# Shaping a minibinder for ribosomal protein uS8

A tyrosine ends the chain of bacterial small ribosomal subunit protein uS8, and its ring lies among the strands and loops that form the site for this 74-residue helical binder.

Target sequence: MANHDPISDMLTRIRNASEKRHESTKVPASRMSRSIAKVLQQEGFIAEISEQGEGVRTELVLGLKYSGKHRQPTIRSMQRVSKPGLRIYKNTRGLPKVLGGLGVAIISTSKGVMSDRDARKQGVGGEVLCYVY

Starting binder: GLSEEEKQYAYIIKIQIKMAAEYFRQQGFPELAEEFAKEGFEALDKGKFYLNGKAFDEFDKKALKYLREKKKKQ

Predicted complex (target, then binder):
């Protein structure tokens, strides 16, 4: 069934691929998926981002990271926060911290999609898209 | 009833309790995770976290402190 929440679909694809210890996963390319992937990369949760395909069939290929003797996925958890039917907006002062700063909240702001840390630096708030750790 | 702001605050706190419990389980402490989640949801039901940024921060600190102490004992 088509997912009416493409962000949730992206998070599910990343989670499933990480659990199976795949080297990468593919998600449909969009302005939002590129933006979320860039934040994940900047925060060290994924490795490379590349694109393949053409036009509306373009996909992002996200390199997944693992560490330690058990090859534990670097992305331990992702949680969709704002969802269709319950959009969560926070001003700068209300931006959440994930596990005291061990994780990140990805925020959609007027200045772009960024981490909660960067949003605080820029003095902006926005829609809380998801939590990652 | 709760205002929209209070409902959103409660929703966010639920997610954070679930994520901390998940983190405890991943670290090898499933019984601690269950105890912490139960305590957190009970506190939320009693309104201890509503519109209190300090309570929000203290909950995160409590989760991390519990983990540090349990890992030291391993």
């Amino acid at each position: 069934m088509a997912n009416h929440d493409p962000i949730s679909d992206m998070l599910t694809r990343i989670r499933n691929a990480s659990e199976k210890r795949h080297e990468s996963t593919k998600v449909p390319a969009s302005r939002m998926s590129r933006s979320i992937a860039k934040v994940l990369q900047q925060e060290g949760f994924i490795a490379e981002i590349s694109e393949q395909g053409e036009g509306v069939r373009t996909e992002l290929v996200l390199g997944l990271k693992y560490s330690g003797k058990h090859r534990q996925p670097t992305i331990r958890s992702m949680q969709r926060v704002s969802k269709p039917g319950l959009r969560i907006y926070k001003n700068t002062r209300g931006l959440p911290k994930v596990l005291g700063g061990l994780g990140v909240a990805i925020i959609s702001t007027s200045k772009g999609v960024m981490s909660d840390r960067d949003a605080r630096k820029q003095g902006v708030g926005g829609e809380v898209l998801c939590y990652v750790y | 009833g709760l205002s929209e702001e209070e409902k959103q605050y409660a929703y966010i706190i639920k997610i954070q309790i679930k994520m901390a419990a998940e983190y405890f389980r991943q670290q090898g402490f499933p019984e601690l995770a269950e105890e912490f989640a139960k305590e957190g949801f009970e506190a939320l039901d009693k309104g201890k976290f509503y519109l209190n940024g300090k309570a929000f921060d203290e909950f995160d600190k409590k989760a991390l402190k519990y983990l540090r102490e349990k890992k030291k004992k391993q």

All structures and outcomes here come from computation, not from experiments.

At the start, binder helix 1 lies across the site, with Tyr11, Ile12, Ile15, Met19 and Tyr23 facing the target. Each candidate makes swaps in the parent sequence, meaning the best binder so far.

## Alanine in place of Glu22, aspartate in place of Gln27

What follows from shortening these helix 1 side chains? Predicted affinity decreases, and the parent sequence stays. Alanine cannot make Glu22's hydrogen bond to target Ser77, whereas Gln27 only grazes target Arg76. The missing bond may be the cost, but the candidate cannot be placed reliably.

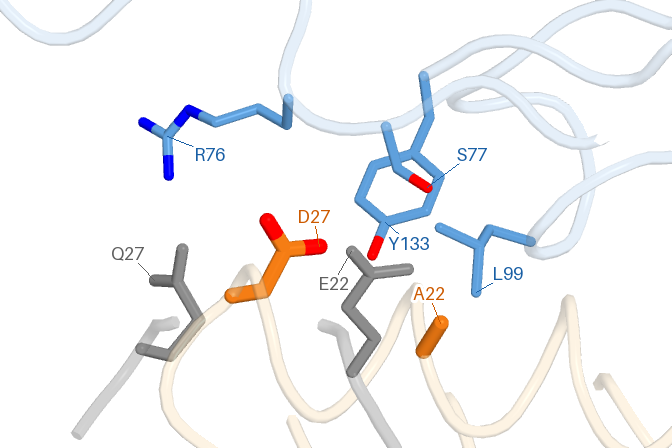
Alanine in place of Glu22 and aspartate in place of Gln27, overlaid on the parent's pose, with old side chains gray, new ones orange and target residues, including Arg76 and Ser77, blue. Here and below, any dashes link polar atoms that lie close in one sampled model; the description keeps to bonds found in a majority of the models.

## Glutamate in place of Gln8 and Gln27, proline in place of Gly53

How does the site respond to added acids and a proline? Predicted affinity increases, and all three swaps carry forward. Glu27 forms a salt bridge with target Arg76, which also gains a hydrogen bond from binder Gln26. Glu8 stays against target Ile88 but loses glutamine's bond to the Arg87 backbone, and Pro53, in helix 3, makes no lasting contact. Charge pairing is a plausible cause, though it is not isolated.

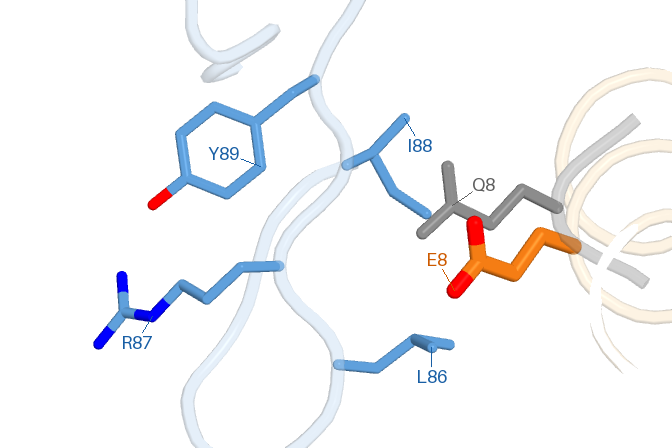
Glutamate in place of Gln8, beside target Arg87 and Ile88.

## Arginine in place of Gln16, proline in place of Arg68

What if helix 1 gains an arginine and helix 3 loses one? The candidate is dropped, as predicted affinity decreases. Arg16 still meets target Tyr131 but lacks glutamine's hydrogen bond to the Lys97 backbone. Binder position 68 has no steady contact either way, though proline could disturb its helix.

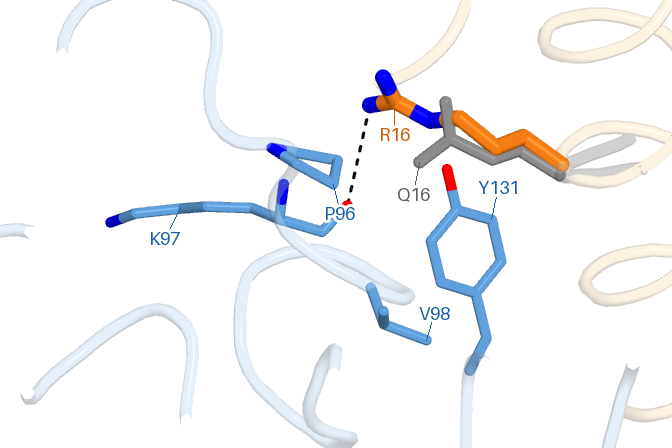
Arginine in place of Gln16, near target Lys97 and Tyr131.

## Glutamine in place of Glu8, phenylalanine in place of Glu27

How do neutral residues fare at these positions? Predicted affinity decreases, so both glutamates remain. Either residue at position 8 touches target Ile88. Phe27 rests against target Arg76 but cannot form the salt bridge, which suggests that an acid suits this partner better.

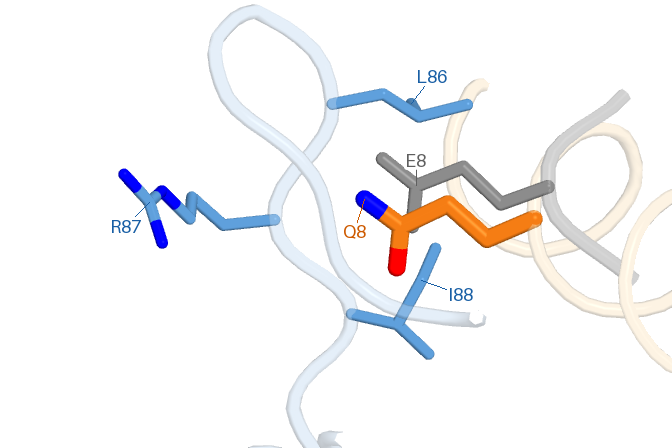
Glutamine in place of Glu8, with target Leu86, Arg87 and Ile88.

## Methionine in place of Tyr9, leucine in place of Ala20

What do these nonpolar swaps on helix 1 do? They increase predicted affinity and join the parent sequence. Ala20 hardly reaches target Leu99, while the longer leucine packs against it. Neither residue at position 9 holds a contact here, so covering this hydrophobic loop residue is the likelier explanation.

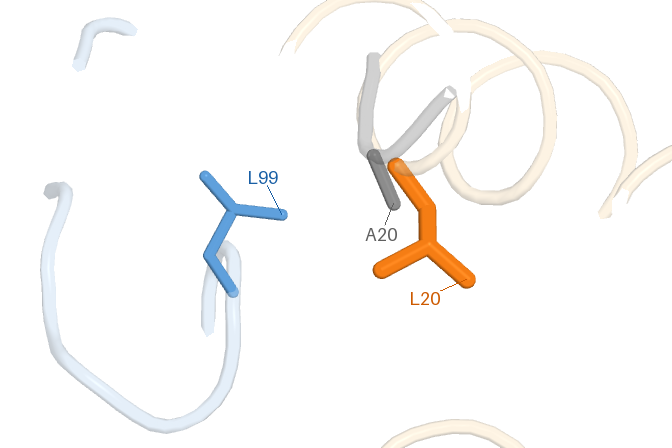
Leucine in place of Ala20, next to target Leu99.

## Methionine in place of Ile12, glutamine in place of Asp60

Does extra reach on helices 1 and 3 matter? Predicted affinity increases, and both swaps are kept. Ile12 touches only target Ile88, whereas flexible Met12 also reaches Lys90 and Pro96. Gln60 trades aspartate's hydrogen bond to the target's Gly100 backbone for bonds to the Lys97 and Leu99 backbone, and leans on Leu99. An amide can both donate and accept hydrogen bonds, which may suit this loop, but either swap could account for the gain.

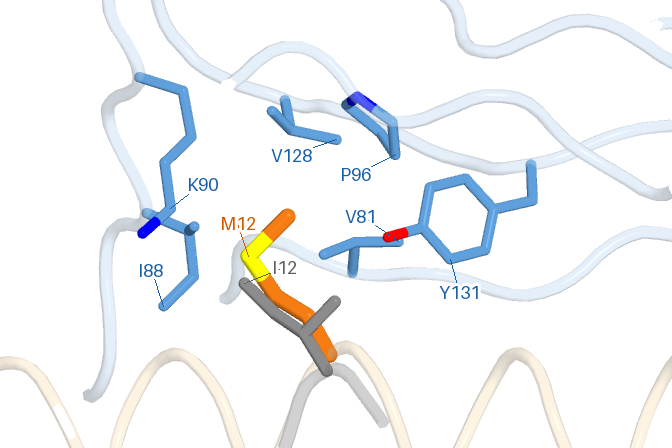
Methionine in place of Ile12, among target Ile88, Lys90 and Pro96.

## Aspartate in place of Glu5, phenylalanine in place of Tyr23

What comes of trimming an acid and removing a hydroxyl? Predicted affinity is about unchanged, and the parent sequence stands. Phe23 keeps the ring's contacts with target Arg76, Leu99 and Tyr133, though not Leu102, so the hydroxyl seems dispensable. Asp5 only brushes target Lys90. Elsewhere, binder Glu8 gains a salt bridge while Gln16 loses its hydrogen bond.

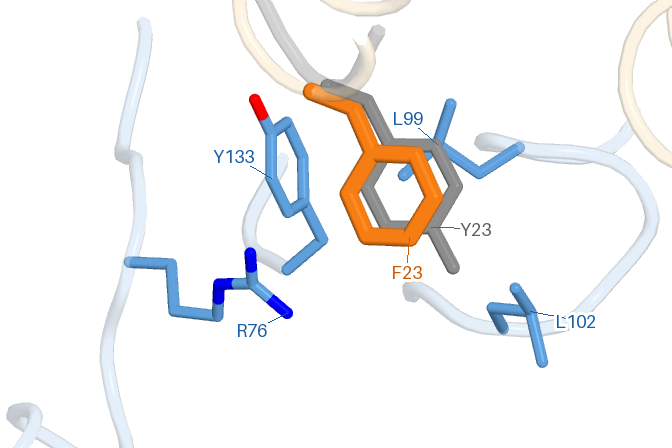
Phenylalanine in place of Tyr23, with target Arg76, Leu99, Leu102 and Tyr133.

## Tryptophan in place of Gln16, valine in place of Asp57

How is a bulky ring received midway along helix 1? Predicted affinity decreases sharply, and neither swap is kept. Trp16 lies against target Leu99, giving up glutamine's contacts with Lys97 and Tyr131, perhaps because it is too large for that space. In helix 3, Val57 loses aspartate's faint touch on target Lys97 and may share the blame.

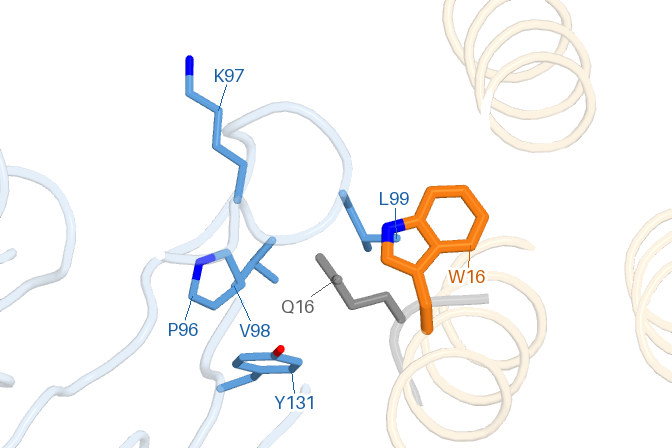
Tryptophan in place of Gln16, near target Lys97, Leu99 and Tyr131.

## Isoleucine in place of Leu20, glutamine in place of Leu64

What happens when the leucines facing target Leu99 change? A large decrease in predicted affinity leaves the parent sequence as it is. Ile20 still touches that residue, and Gln64, in helix 3, bonds to its backbone and meets target Leu102. However, binder Gln60 loses its own bond to that backbone, and binder Gln26 lets go of target Tyr133. Altered branching or a polar amide may fit this hydrophobic patch poorly.

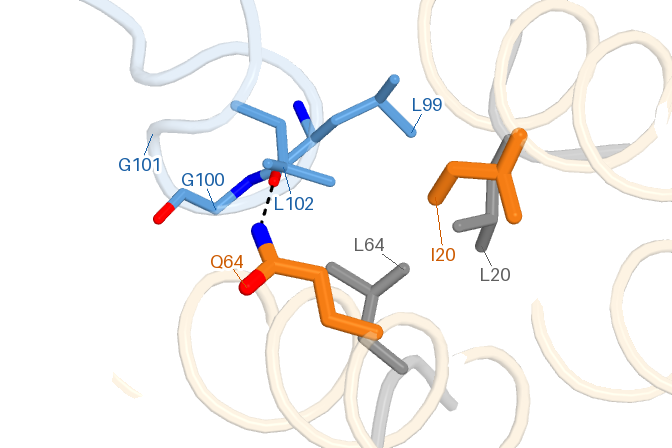
Isoleucine in place of Leu20 and glutamine in place of Leu64, around target Leu99 and Leu102.

## Aspartate in place of Gln16, Tyr23 and Gln60

What is the effect of three short acids at the interface? Predicted affinity decreases steeply, and the candidate is set aside without a dependable model of its complex. In the parent, both glutamines bond to the target's Lys97 backbone, and Tyr23 covers target Leu99 and Leu102. Aspartate offers neither an amide donor nor a ring, and burying its charge is probably costly.

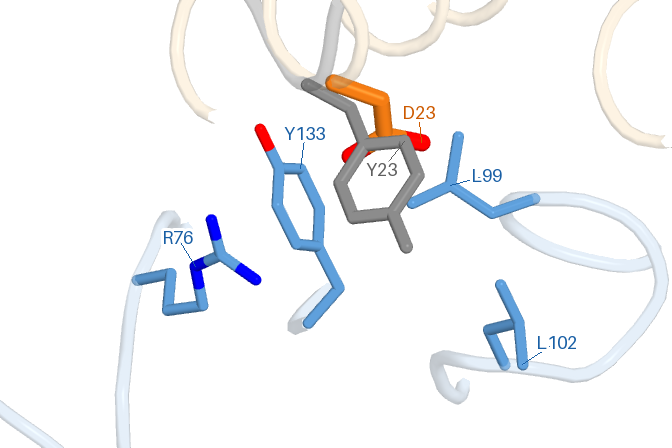
Aspartate in place of Tyr23, overlaid on the parent's pose beside target Leu99, Leu102 and Tyr133.

## Leucine in place of Glu8, tryptophan in place of Met19

How does helix 1 fare with more hydrophobic surface? Predicted affinity decreases greatly, so the swaps are discarded. Leu8 adds contact with target Leu86. Trp19 keeps methionine's neighbours on the target strands and adds Met78, Val98 and Val132. Yet its backbone bond to target Tyr133 disappears, as do bonds from binder Gln16 and Gln26 to the target backbone. The ring may wedge the surfaces apart even while touching more of the target.

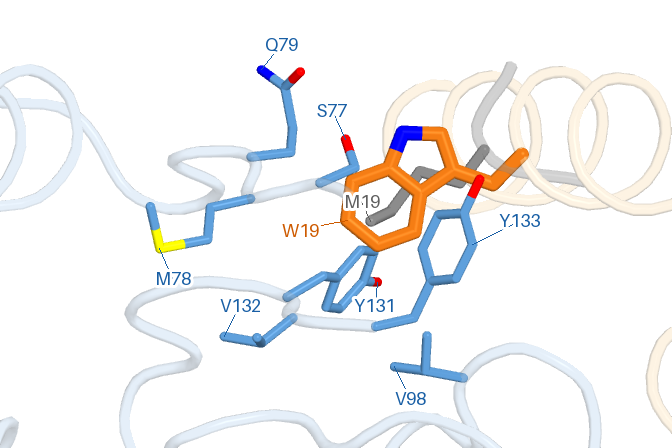
Tryptophan in place of Met19, against target Gln79, Tyr131 and Tyr133.

## Leucine in place of Gln16, alanine in place of Gln26

What if two hydrogen-bonding glutamines turn nonpolar? Predicted affinity holds roughly level, and the parent sequence is retained. Leu16 gives up the bond to target Lys97 but nestles among Pro96, Val98 and Tyr131. Ala26 loses glutamine's bonds to target Arg76 and Tyr133. Better packing may offset the lost bonds.

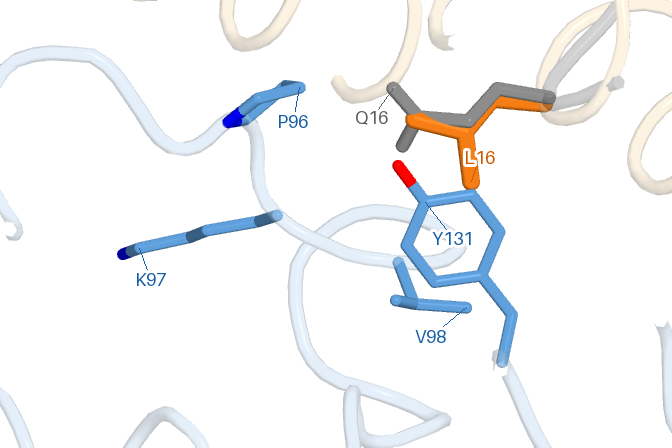
Leucine in place of Gln16, among target Pro96, Val98 and Tyr131.

## Leucine in place of Gln16, phenylalanine in place of Tyr23, glycine in place of Gln26, alanine in place of Lys73

How do two familiar swaps behave in new company? Predicted affinity increases, and all four enter the parent sequence. Leu16 again meets target Pro96, Val98 and Tyr131, and Phe23 keeps all of tyrosine's partners. Gly26 scarcely reaches target Arg76, and Ala73, in helix 3, has no stable contact. Since Leu16 and Phe23 each appear in candidates with little net change, the contacts do not settle why this combination gains.

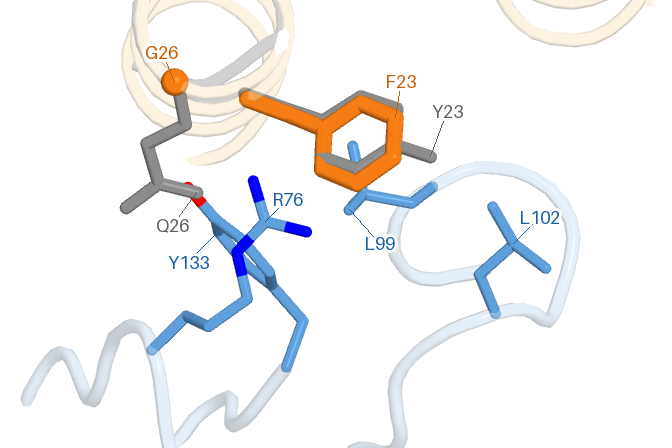
Phenylalanine in place of Tyr23 and glycine in place of Gln26, near target Arg76 and Tyr133.

## Aspartate in place of Lys14 and Leu51

Does negative charge matter at these helix 1 and loop positions? Predicted affinity barely moves, and the swaps are not adopted. Neither position engages the target before or after, which probably explains the tolerance.

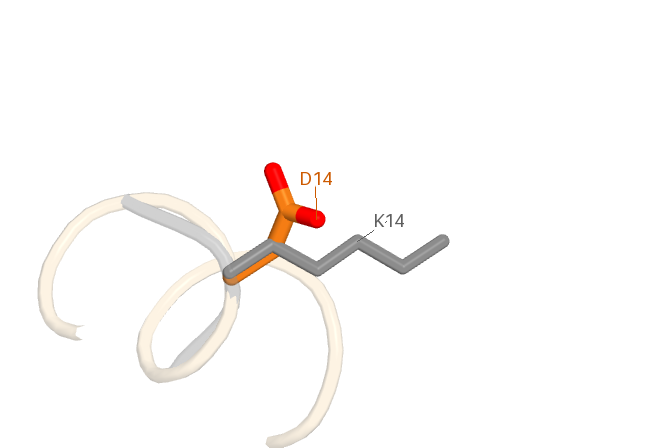
Aspartate in place of Lys14, with no target residue close enough to draw.

## Glutamine in place of Glu8, arginine in place of Lys14, glycine in place of Leu20, alanine in place of Pro53

What do these swaps across helices 1 and 3 add up to? Predicted affinity decreases sharply, and the parent sequence remains. No trustworthy pose emerges, so only the old contacts offer clues: Glu8 pairs with target Lys90, Leu20 covers target Leu99, and Pro53 by now rests on target Gly94 and Pro96. Binder Lys14 has no partner. Glycine removes leucine's packing and may also loosen the helix, though its share is unknown.

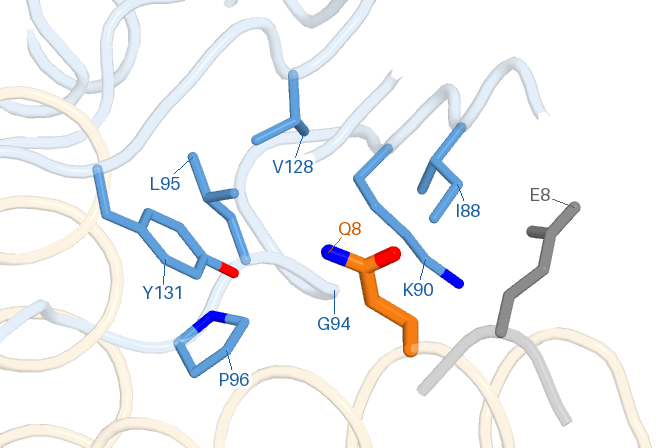
Glutamine in place of Glu8, overlaid on the parent's pose near target Ile88 and Lys90.

## Glutamine in place of Glu8, glycine in place of Leu20, arginine in place of Glu35, asparagine in place of Asp57

Do Gln8 and Gly20 act differently with other partners? Again predicted affinity decreases greatly, and the candidate, whose placement is uncertain, is dropped. In the parent, Asp57 bonds to the target's Lys97 backbone, while Glu35, in helix 2, makes no steady contact. Suspicion falls on the shared swaps, which remove a salt bridge and hydrophobic packing, but neither is tested alone.

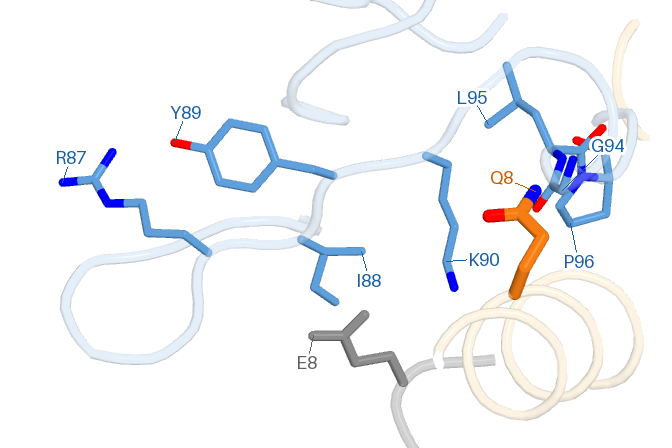
Glutamine in place of Glu8, superimposed on the parent's pose by target Arg87, Ile88 and Lys90.

## Glutamine in place of Glu6, valine in place of Ala10, glycine in place of Ala55

What results from two swaps early in helix 1 and one in helix 3? Predicted affinity stays much the same, and the parent sequence is kept. Old and new residues alike lack lasting target contacts, consistent with the outcome.

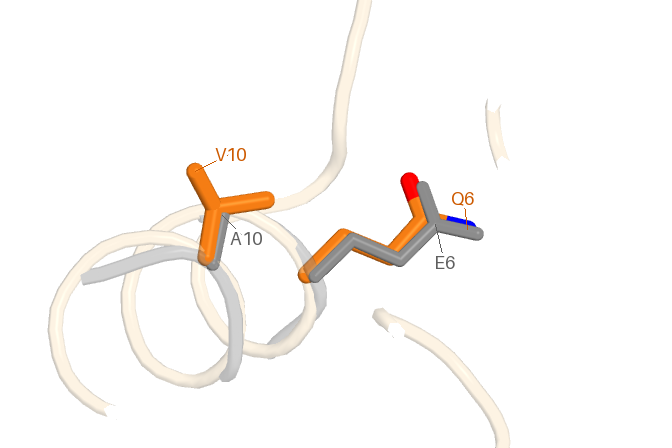
Glutamine in place of Glu6 and valine in place of Ala10, with no target residue near enough to show.

## The final design and what uS8 asks of a binder

The best design is the candidate that adds Leu16, Phe23, Gly26 and Ala73 to the previously retained Glu8, Met9, Met12, Leu20, Glu27, Pro53 and Gln60. Its predicted affinity is far higher than at the start, and its interface is modelled with confidence.

Final binder: GLSEEEKEMAYMIKILIKMLAEFFRGEGFPELAEEFAKEGFEALDKGKFYLNPKAFDEFQKKALKYLREKKKAQ

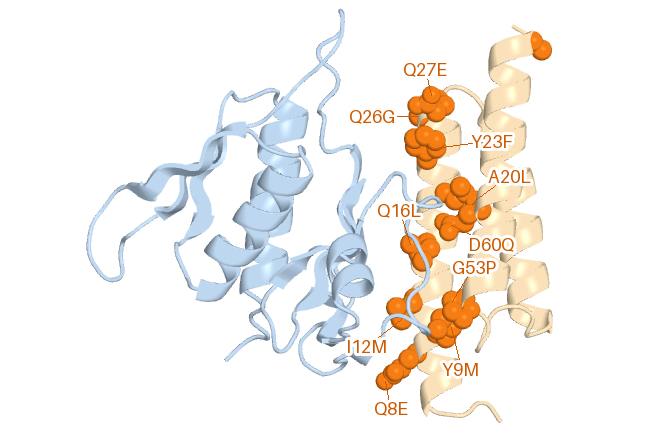
The final complex, with the target pale blue, the binder pale orange and side chains that differ from the start as orange spheres.

The predictions favor a largely hydrophobic face on helix 1. Binder Tyr11, Met12, Ile15 and Met19 cover the target surface around Val81, Ile88, Tyr131 and Tyr133. Leucines at binder positions 16 and 20 and an aromatic ring at 23 meet the target loop from Pro96 to Leu102.

Glutamates flank this face: binder Glu8 pairs with target Lys90, Glu27 pairs with target Arg76, and Glu22 hydrogen-bonds to target Ser77 and Tyr133. From helix 3, Asp57 and Gln60 bond to the target loop's backbone, while Pro53 and Leu64 supply nonpolar packing.

Because the swaps come in groups, the cautions are inferences. The predictions disfavor tryptophan at binder position 16 or 19, glycine at 20, proline at 68, loss of the flanking glutamates, aspartates together at 16, 23 and 60, and changes to the leucine pair around target Leu99.